Biochemist: The target is a bacterial glycosyltransferase family 2 protein, possibly just one domain of it: MALVDILIPTYGRKTGLAVVLTSLFGQTFSDFNVIVSDQTKEGETYLESIEIQTLAQALRWQGHEVTLHRHLPRRGLAEQRQFLLEQSSAPYVHYLDDDVLLDPSALHAC

The starting binder is an antibody Fv: VH: EVQLQESGAELMKPGASVKISCKATGYKFTKGAIEWIKQRPGHSLEWIGEIHPKSGITYYNEKVKGKVTFTADASSNTAYMQLSSLTSEDSAVYYCARLDSDGIYWGQGTTLTVSS VL: DIELTQSPATLSVTPGDSVSLSCRASQSIDEILHWYQQKSHESPRLLIKYADELDSGIPSRFSGSGSGTDFTLSINSVETEDFGVYFCQQLDGDPVTFGGGTKLDIK

The two are predicted to dock like this:
Amino acid sequence: MALVDILIPTYGRKTGLAVVLTSLFGQTFSDFNVIVSDQTKEGETYLESIEIQTLAQALRWQGHEVTLHRHLPRRGLAEQRQFLLEQSSAPYVHYLDDDVLLDPSALHAC
Amino acid sequence: EVQLQESGAELMKPGASVKISCKATGYKFTKGAIEWIKQRPGHSLEWIGEIHPKSGITYYNEKVKGKVTFTADASSNTAYMQLSSLTSEDSAVYYCARLDSDGIYWGQGTTLTVSS
Amino acid sequence: DIELTQSPATLSVTPGDSVSLSCRASQSIDEILHWYQQKSHESPRLLIKYADELDSGIPSRFSGSGSGTDFTLSINSVETEDFGVYFCQQLDGDPVTFGGGTKLDIK
């Protein structure tokens, strides 16, 4: 169990998700895990893509747990955020949208 | 069954502050967010924002930034909304609500009247 | 913000009539739309969730349809307890928004 769970809702933005996951490699704060929820339609999901799987595995090599959920049917952003919160057991949580790039020190401000 | 009980009606003077409470029962308080909604007389519903009781994270509608502060007390299963620097524009019914996959549950509303 | 436009603003009917209320979103929200009934001096009551799912305990004369930007609430054979204001709500965008309401009046 990490101090912080990073909660990432994604829907149809593979490149956005990849950029957000990439920004997590540069974080100087290391006590975090990652939970992703994807509501992209079956057959169009990108969680199994080489790009996303490689980024997830690289974060795991840094010592983070990375959990990727297909959360269907699509019930909208508000429900997706609630679902992510329910998956978390960390004392603190931080939501990241899939269009945000964090600077290296952002998680210290949690 | 999920129930949200709000504090009673408030009559306030301009410039004052008020704190409205929302006590939740019938579910795990830290499981989900508490939403706050404003309804001025004769107007539609307006989302003010939400608080996630587990983390304390808040989201505010940009239209109310600086007016409203949310807090939550997990030990009493109660969420709070504080409004500051009250004006007549703050006169409204204020609802707390909980949204989850089982439905939406509303408090009974707290009527706030701001009068000179 | 995602704008929800409800029409008509007021609808006057006789009990026994069937009616349809419209909610139109400024961008696609798929099916992420709820319908509420609000009577004078009461909190809103959820009727339909996710465009077409009837909430528990709501009479079957209520139904919803639509996806994308155009949504309809239908009441088959209006009863006297159905008069009030009906709101739509979208939960796909940030922030959550509500329509302006449709008042259902007795003729």

Which part of the target are we looking at?

Structural biologist: A helical stretch carrying Leu77, Ala78, Glu79, Arg81, Gln82, Leu85 and Glu86, together with strand residues Val93 and Tyr95. Loops add Tyr11, Lys41, Arg74, Arg75, Gly76, Ala90 and Pro91. Numbering runs sequentially along each chain, not by an antibody scheme. Every structure, gain, loss and neutral result here is computed rather than measured.

Biochemist: What does heavy-chain Ser55Lys do?

Structural biologist: It gives a large predicted gain and becomes the parent, the design to beat. The starting antibody cannot be placed reliably on the target. Now Lys55 lies against target Leu85 and Val93 and hydrogen-bonds to the backbone of Ala90 and Pro91. Lysine plausibly fits because its hydrocarbon stem covers nonpolar surface while its amine reaches backbone carbonyls.

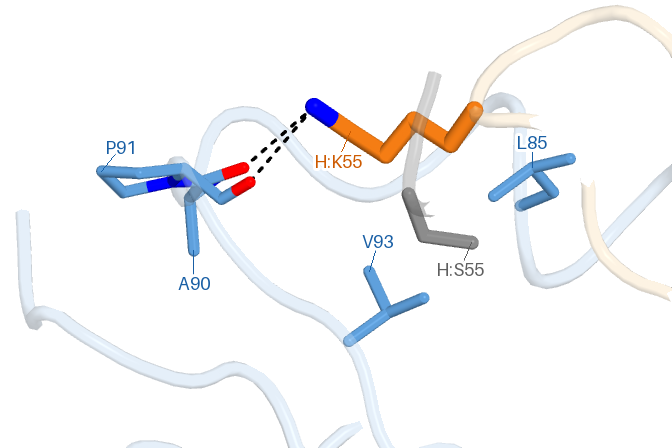
Heavy-chain Ser55Lys, with the old side chain gray, the new one orange, and target Leu85, Ala90, Pro91 and Val93 blue. The close-ups each come from a single predicted structure, whose polar contacts are dashed; the text follows the consensus of the predictions, so the two can differ.

Biochemist: And heavy-chain His52Gln?

Structural biologist: A large predicted loss. Histidine nestles against target Ala78, Arg81 and Gln82, hydrogen-bonding to Gln82. Glutamine instead touches Leu85 and bonds to Tyr95, and heavy-chain Glu50 loses its salt bridge to target Arg81. The ring may be what seats this loop on the helix.

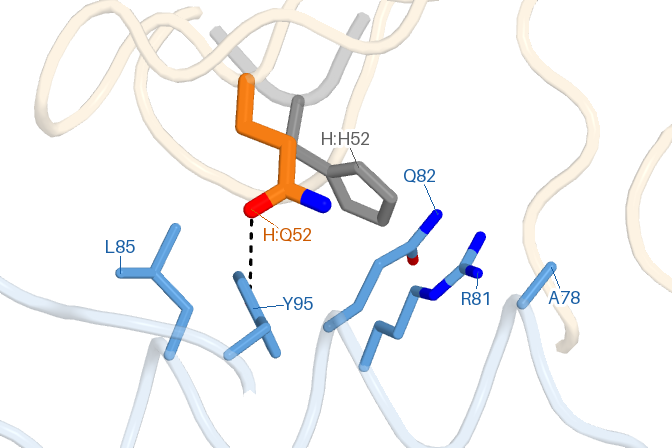
Heavy-chain His52Gln beside target Ala78, Arg81, Gln82, Leu85 and Tyr95.

Biochemist: How about heavy-chain Lys31Leu + Gly32Tyr + Lys54Arg?

Structural biologist: That candidate takes a large predicted loss. In the parent, Lys31 grazes target Gln82 and Glu86, Gly32 grazes Gln82, and Lys54 rests on target Leu85. The edited antibody has no dependable placement, so contacts cannot tell us which edit is responsible.

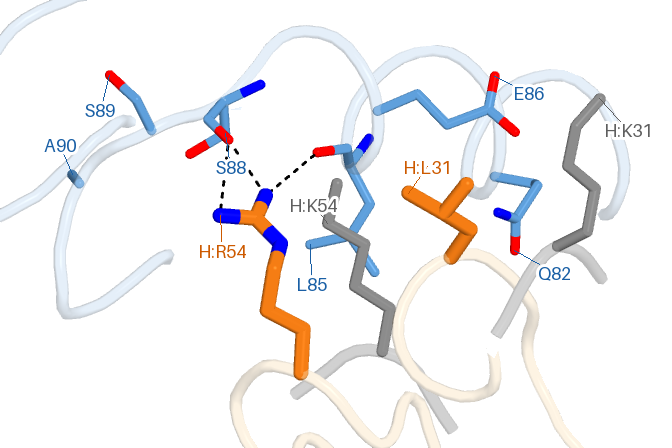
Heavy-chain Lys31Leu + Lys54Arg near target Gln82, Leu85 and Glu86.

Biochemist: What comes of heavy-chain Lys55Ile + light-chain Tyr50Leu?

Structural biologist: A large predicted loss, again without a reliable docking arrangement. Isoleucine cannot make lysine's hydrogen bonds to target Ala90 and Pro91, and leucine lacks the hydroxyl that tyrosine offers the backbone of target Arg75. Either edit could contribute.

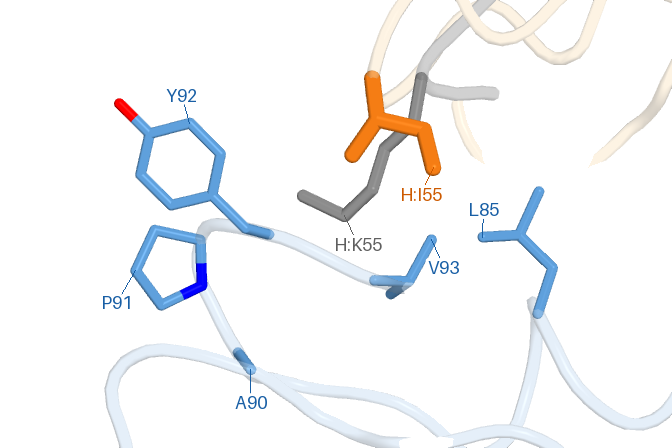
Heavy-chain Lys55Ile with target Leu85, Ala90, Pro91 and Val93.

Biochemist: And heavy-chain Thr30Ser + Lys55Tyr?

Structural biologist: The predicted loss is large. Tyr55 spreads over target Leu85, Pro91, Tyr92 and Val93, keeping the hydrogen bond to Ala90 but not to Pro91. Ser30 drops threonine's backbone bond to target Gln82, and heavy-chain His52 loses its bond to that residue too. Broader packing apparently cannot make up for a disturbed hold on the helix.

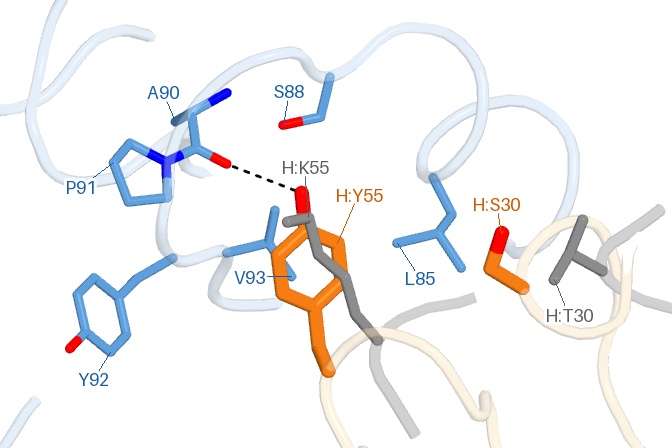
Heavy-chain Thr30Ser + Lys55Tyr with target Leu85, Ala90, Pro91, Tyr92 and Val93.

Biochemist: How does heavy-chain Gly32Arg + Tyr59Met fare?

Structural biologist: It is a predicted loss. Arg32 gains a salt bridge to target Glu86, but where Tyr59 contacts target Arg81 and Tyr95, methionine reaches only Arg81. Heavy-chain Thr30 also loses its bond to target Gln82, and heavy-chain Glu50 its bridge to target Arg81. The new charge pair seems not to repay those costs.

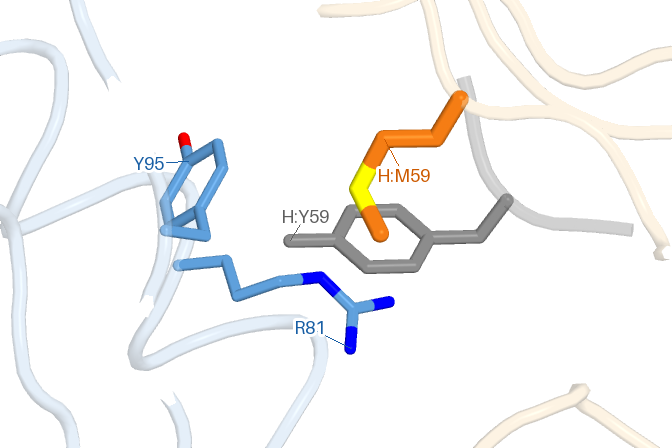
Heavy-chain Tyr59Met beside target Arg81 and Tyr95.

Biochemist: What about light-chain Tyr50Phe + Glu53Asp?

Structural biologist: A large predicted loss, conservative as both look. Phe50 still leans on target Arg75 but cannot hydrogen-bond to its backbone. Asp53, a methylene shorter than glutamate, loses the salt bridge to the same arginine. This pair alone cannot show which matters more.

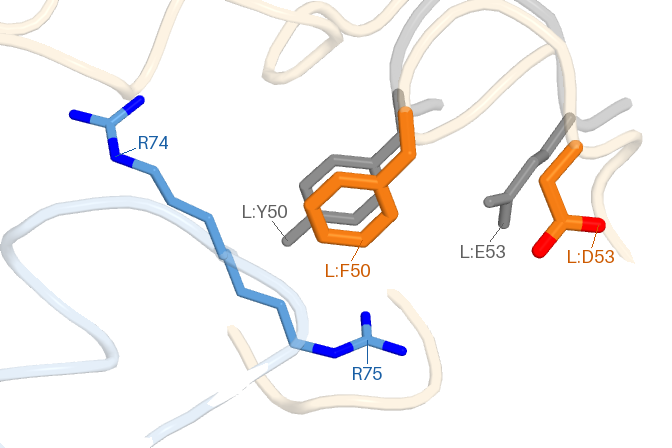
Light-chain Tyr50Phe + Glu53Asp near target Arg74 and Arg75.

Biochemist: And heavy-chain Tyr59Phe + light-chain Gly93Gln?

Structural biologist: This is a predicted gain, and both edits enter the parent. Phe59 keeps tyrosine's packing against target Arg81 and Tyr95, so the hydroxyl looks dispensable. Light-chain position 93 makes no lasting target contact before or after, and some packing elsewhere is lost. The contacts do not explain the gain.

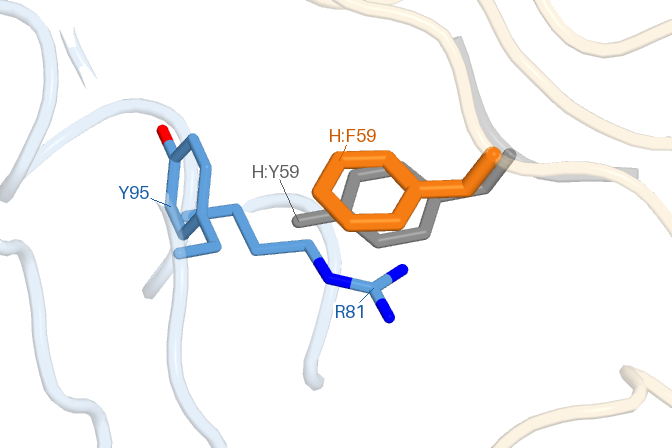
Heavy-chain Tyr59Phe beside target Arg81 and Tyr95.

Biochemist: What does light-chain Tyr50Phe do alone?

Structural biologist: The prediction is essentially unchanged, so the parent keeps tyrosine. The ring stays against target Arg75 while the backbone hydrogen bond disappears. That points to Glu53Asp and its missing salt bridge as the likelier cause of the earlier loss, although the parent now differs.

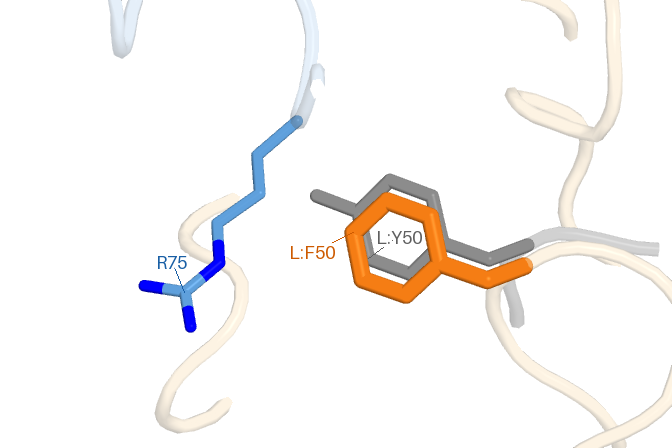
Light-chain Tyr50Phe next to target Arg75.

Biochemist: How about heavy-chain Ile57Phe + Phe59Val + light-chain Ile32Asn?

Structural biologist: Together they bring a predicted loss. Ile57 covers target Leu85, Val93 and Tyr95, whereas phenylalanine shifts to Arg81 and Tyr95. Val59 keeps target Arg81 but loses Tyr95. Light-chain Ile32 lies along target Arg74 and Arg75, while asparagine merely brushes Arg74 and Gly76. Each edit gives up some packing, which may explain the result.

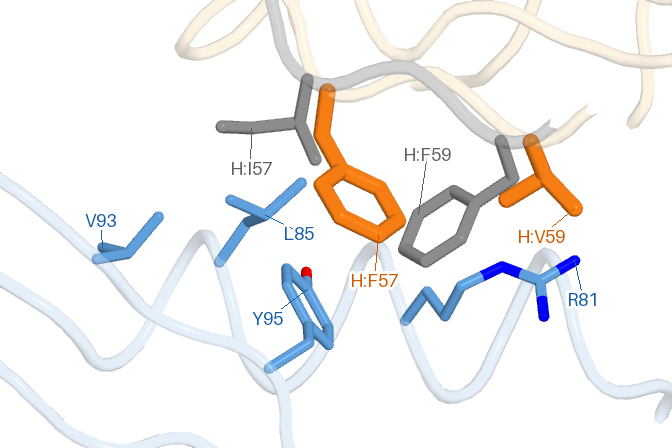
Heavy-chain Ile57Phe + Phe59Val with target Arg81, Leu85, Val93 and Tyr95.

Biochemist: And heavy-chain Ile57Tyr + light-chain Ile32Asp?

Structural biologist: A predicted loss. Tyr57 keeps isoleucine's partners and adds a hydrogen bond to the backbone of target Val93, but heavy-chain Lys55 comes off that valine. Asp32 forms a salt bridge with target Arg74 and leaves Arg75, while light-chain Asp30 loses its own bridge to Arg74. The new interactions seem to displace existing ones.

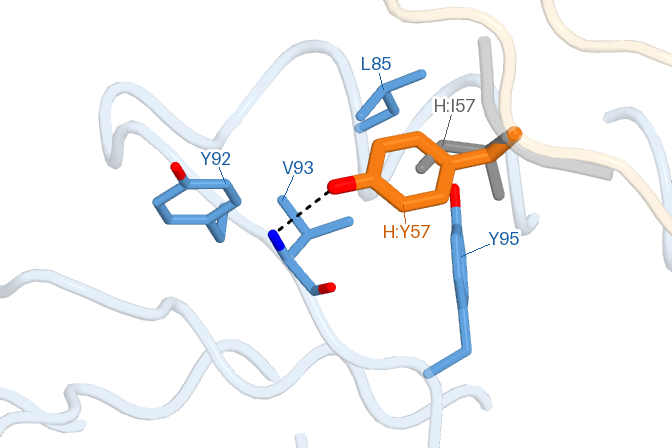
Heavy-chain Ile57Tyr with target Leu85, Tyr92, Val93 and Tyr95.

Biochemist: What happens with heavy-chain Phe59Glu + Asp100Leu?

Structural biologist: The candidate shows a large predicted loss. Glu59 hardly reaches target Arg81 and Tyr95, where the ring sits in the parent, and forms no salt bridge despite its charge. Leu100 meets target Gln82, whereas aspartate has no stable partner, but heavy-chain Glu50 and His52 slip off target Ala78. Losing the ring is a plausible, unisolated cause.

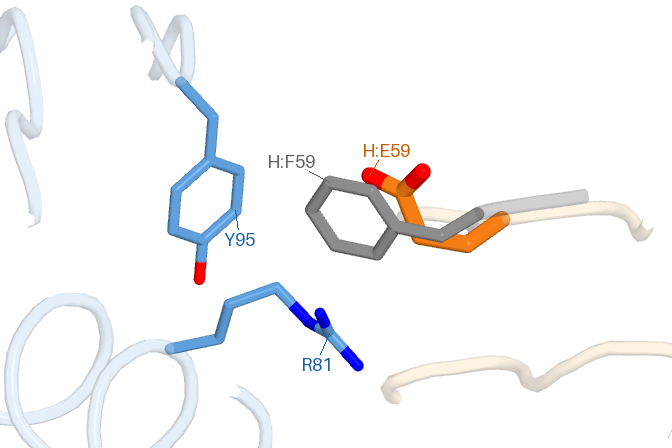
Heavy-chain Phe59Glu beside target Arg81 and Tyr95.

Biochemist: And heavy-chain Phe59Met + Ser101Trp?

Structural biologist: Also a large predicted loss. The direct contacts don't account for it: Met59 still meets target Arg81 and Tyr95, and Trp101, like serine, touches target Arg75. However, heavy-chain Glu50 and His52 leave target Ala78, and heavy-chain Lys55 loses its bond to target Pro91, suggesting that the antibody sits differently.

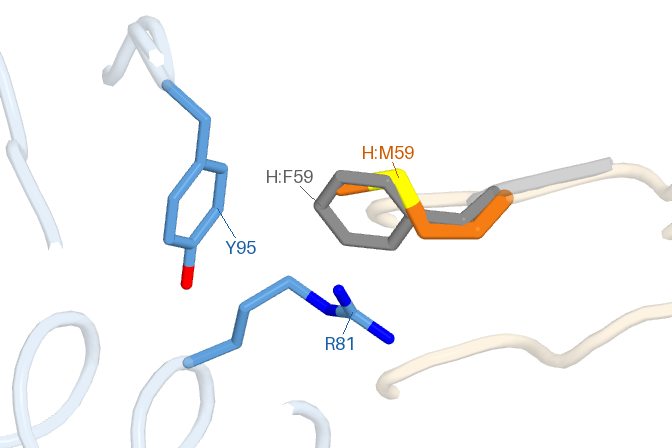
Heavy-chain Phe59Met beside target Arg81 and Tyr95.

Biochemist: What about heavy-chain Glu50Asn + light-chain Leu91Ile + Asp92Asn?

Structural biologist: They yield a predicted gain, and all three join the parent. Asn50 gives up the salt bridge to target Arg81 and only skims Ala78. Ile91 keeps leucine's backbone-to-backbone bond with target Leu77. Asn92 trades a salt bridge with target Arg74 for hydrogen bonds to it from both backbone and side chain. Light-chain Asp30 also loses its bridge to target Arg74 and settles against Lys41. Those charge pairs therefore look replaceable, though no single edit can take the credit.

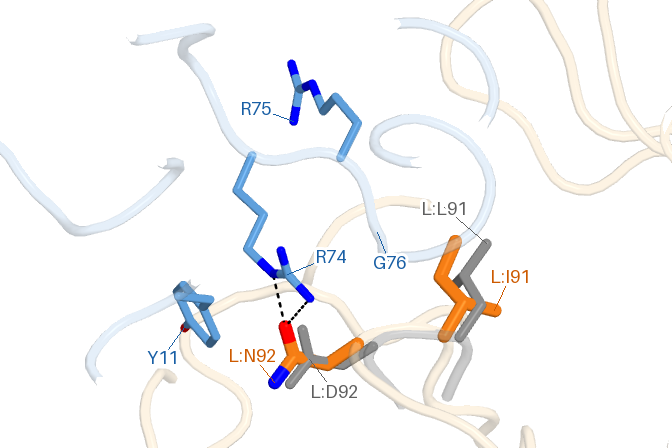
Light-chain Leu91Ile + Asp92Asn near target Tyr11, Arg74, Arg75 and Gly76.

Biochemist: How does heavy-chain Ser101Asn fare?

Structural biologist: It is predicted to be neutral, and serine stays. Both small polar side chains rest against target Arg75, and the amide finds no new bond.

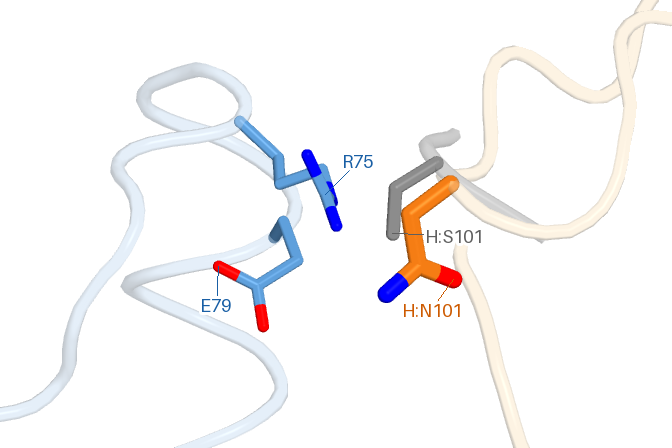
Heavy-chain Ser101Asn near target Arg75 and Glu79.

Biochemist: And heavy-chain Ala33His?

Structural biologist: No appreciable predicted change, so the parent keeps alanine. Alanine lightly touches target Gln82, while histidine sits against Ala78. There appears to be room for a ring, but little reward for it.

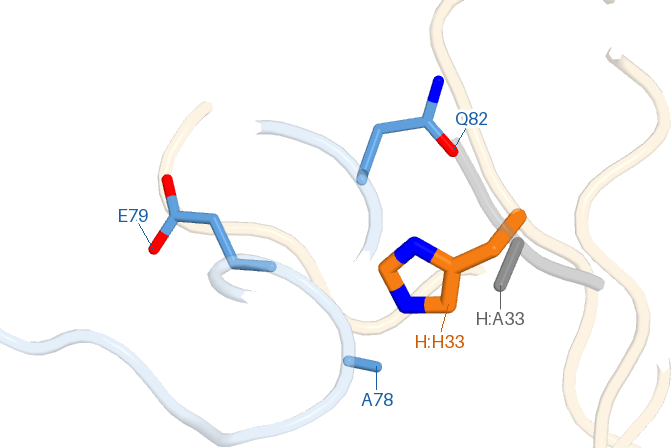
Heavy-chain Ala33His with target Ala78, Glu79 and Gln82.

Biochemist: What does light-chain Asp30Glu do?

Structural biologist: It comes out about level with the parent and is not kept. Both acids hydrogen-bond to target Tyr11 and contact Lys41. The longer glutamate also presses against Tyr11, without evident predicted benefit.

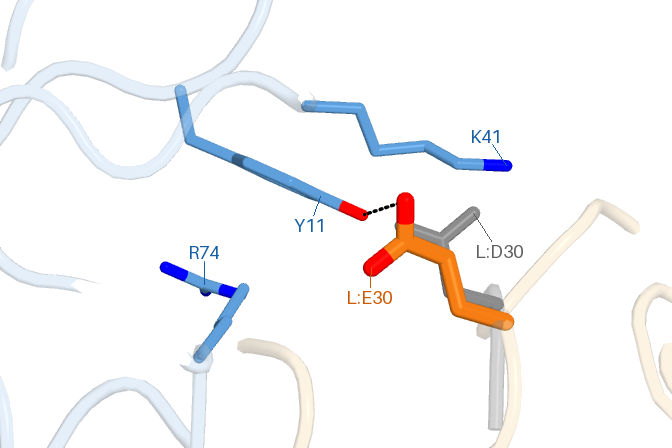
Light-chain Asp30Glu near target Tyr11, Lys41 and Arg74.

Biochemist: And light-chain Ile32Ser + Tyr50Ile + Asn92Arg?

Structural biologist: That combination is a predicted loss. Ser32 swaps packing against target Arg74 and Arg75 for a hydrogen bond to Arg74. Ile50 contacts target Arg74 instead of Arg75. Arg92 abandons asparagine's bonds to target Arg74 for packing and a backbone bond at Tyr11, bringing its positive charge close to target Arg13 and Arg74. Repulsion and poorer coverage of Arg75 could both contribute.

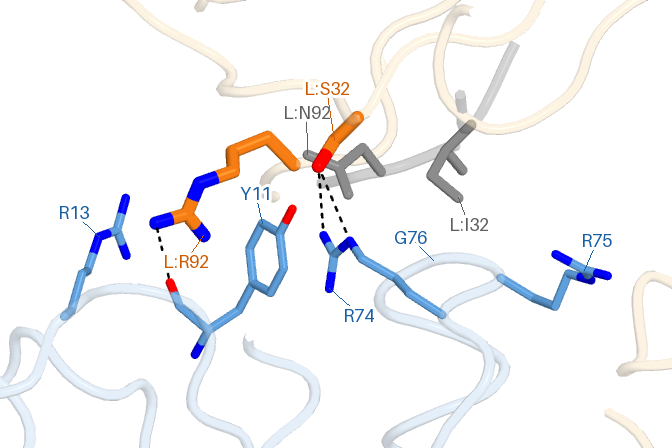
Light-chain Ile32Ser + Asn92Arg with target Tyr11, Arg13, Arg74 and Arg75.

Biochemist: Which design is best overall?

Structural biologist: The one carrying heavy-chain Glu50Asn + Ser55Lys + Tyr59Phe and light-chain Leu91Ile + Asp92Asn + Gly93Gln. It is a large predicted gain over the start, with a confidently modelled interface.

Its sequence is: VH: EVQLQESGAELMKPGASVKISCKATGYKFTKGAIEWIKQRPGHSLEWIGNIHPKKGITFYNEKVKGKVTFTADASSNTAYMQLSSLTSEDSAVYYCARLDSDGIYWGQGTTLTVSS VL: DIELTQSPATLSVTPGDSVSLSCRASQSIDEILHWYQQKSHESPRLLIKYADELDSGIPSRFSGSGSGTDFTLSINSVETEDFGVYFCQQINQDPVTFGGGTKLDIK

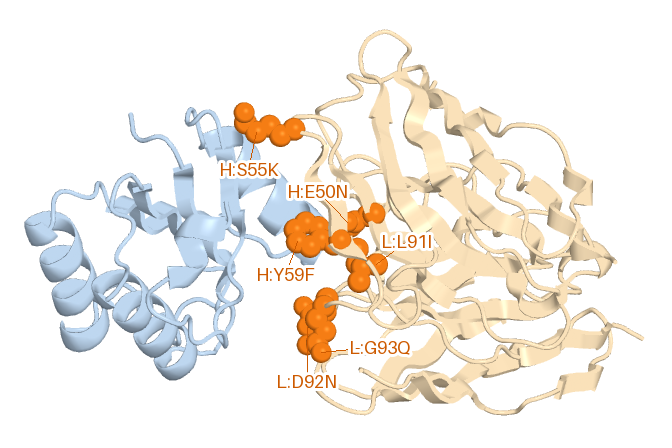
The whole final complex, with the target pale blue, the binder pale orange, and side chains that differ from the start as orange spheres.

Biochemist: So what does this target want from a binder?

Structural biologist: The predictions favor a heavy-chain CDR2 loop spanning the target's helix and neighboring strand. The clearest evidence, from single edits, supports heavy-chain Lys55, which reaches across target Leu85 and Val93 to the backbone of Ala90 and Pro91, and heavy-chain His52, which sits on target Ala78, Arg81 and Gln82. Combined edits suggest keeping a branched hydrophobe at heavy-chain 57 and an aromatic ring at 59, against target Arg81 and Tyr95. Around them, heavy-chain Thr30, Lys31 and Lys54 engage target Gln82, Glu86 and Leu85, respectively.

The light chain mainly handles the target's arginines. Here the predictions favor nonpolar packing from light-chain Ile32, a ring at 50 with or without its hydroxyl, and probably glutamate's full reach at 53 for target Arg75. In the best model, light-chain Asn92 hydrogen-bonds to target Arg74, light-chain Asp94 pairs with target Arg81, and the backbone of light-chain Ile91 bonds to target Leu77. Heavy-chain 33 and 101 and light-chain 30 each tolerate the single edit tried.

The predictions disfavor candidates that unseat heavy-chain His52 or Lys55, remove the ring at heavy-chain 59, make light-chain 32 polar, or put a positive charge at light-chain 92, though most of that evidence comes from combined edits. They also give no reason to chase an extra salt bridge at the expense of existing packing and hydrogen bonds.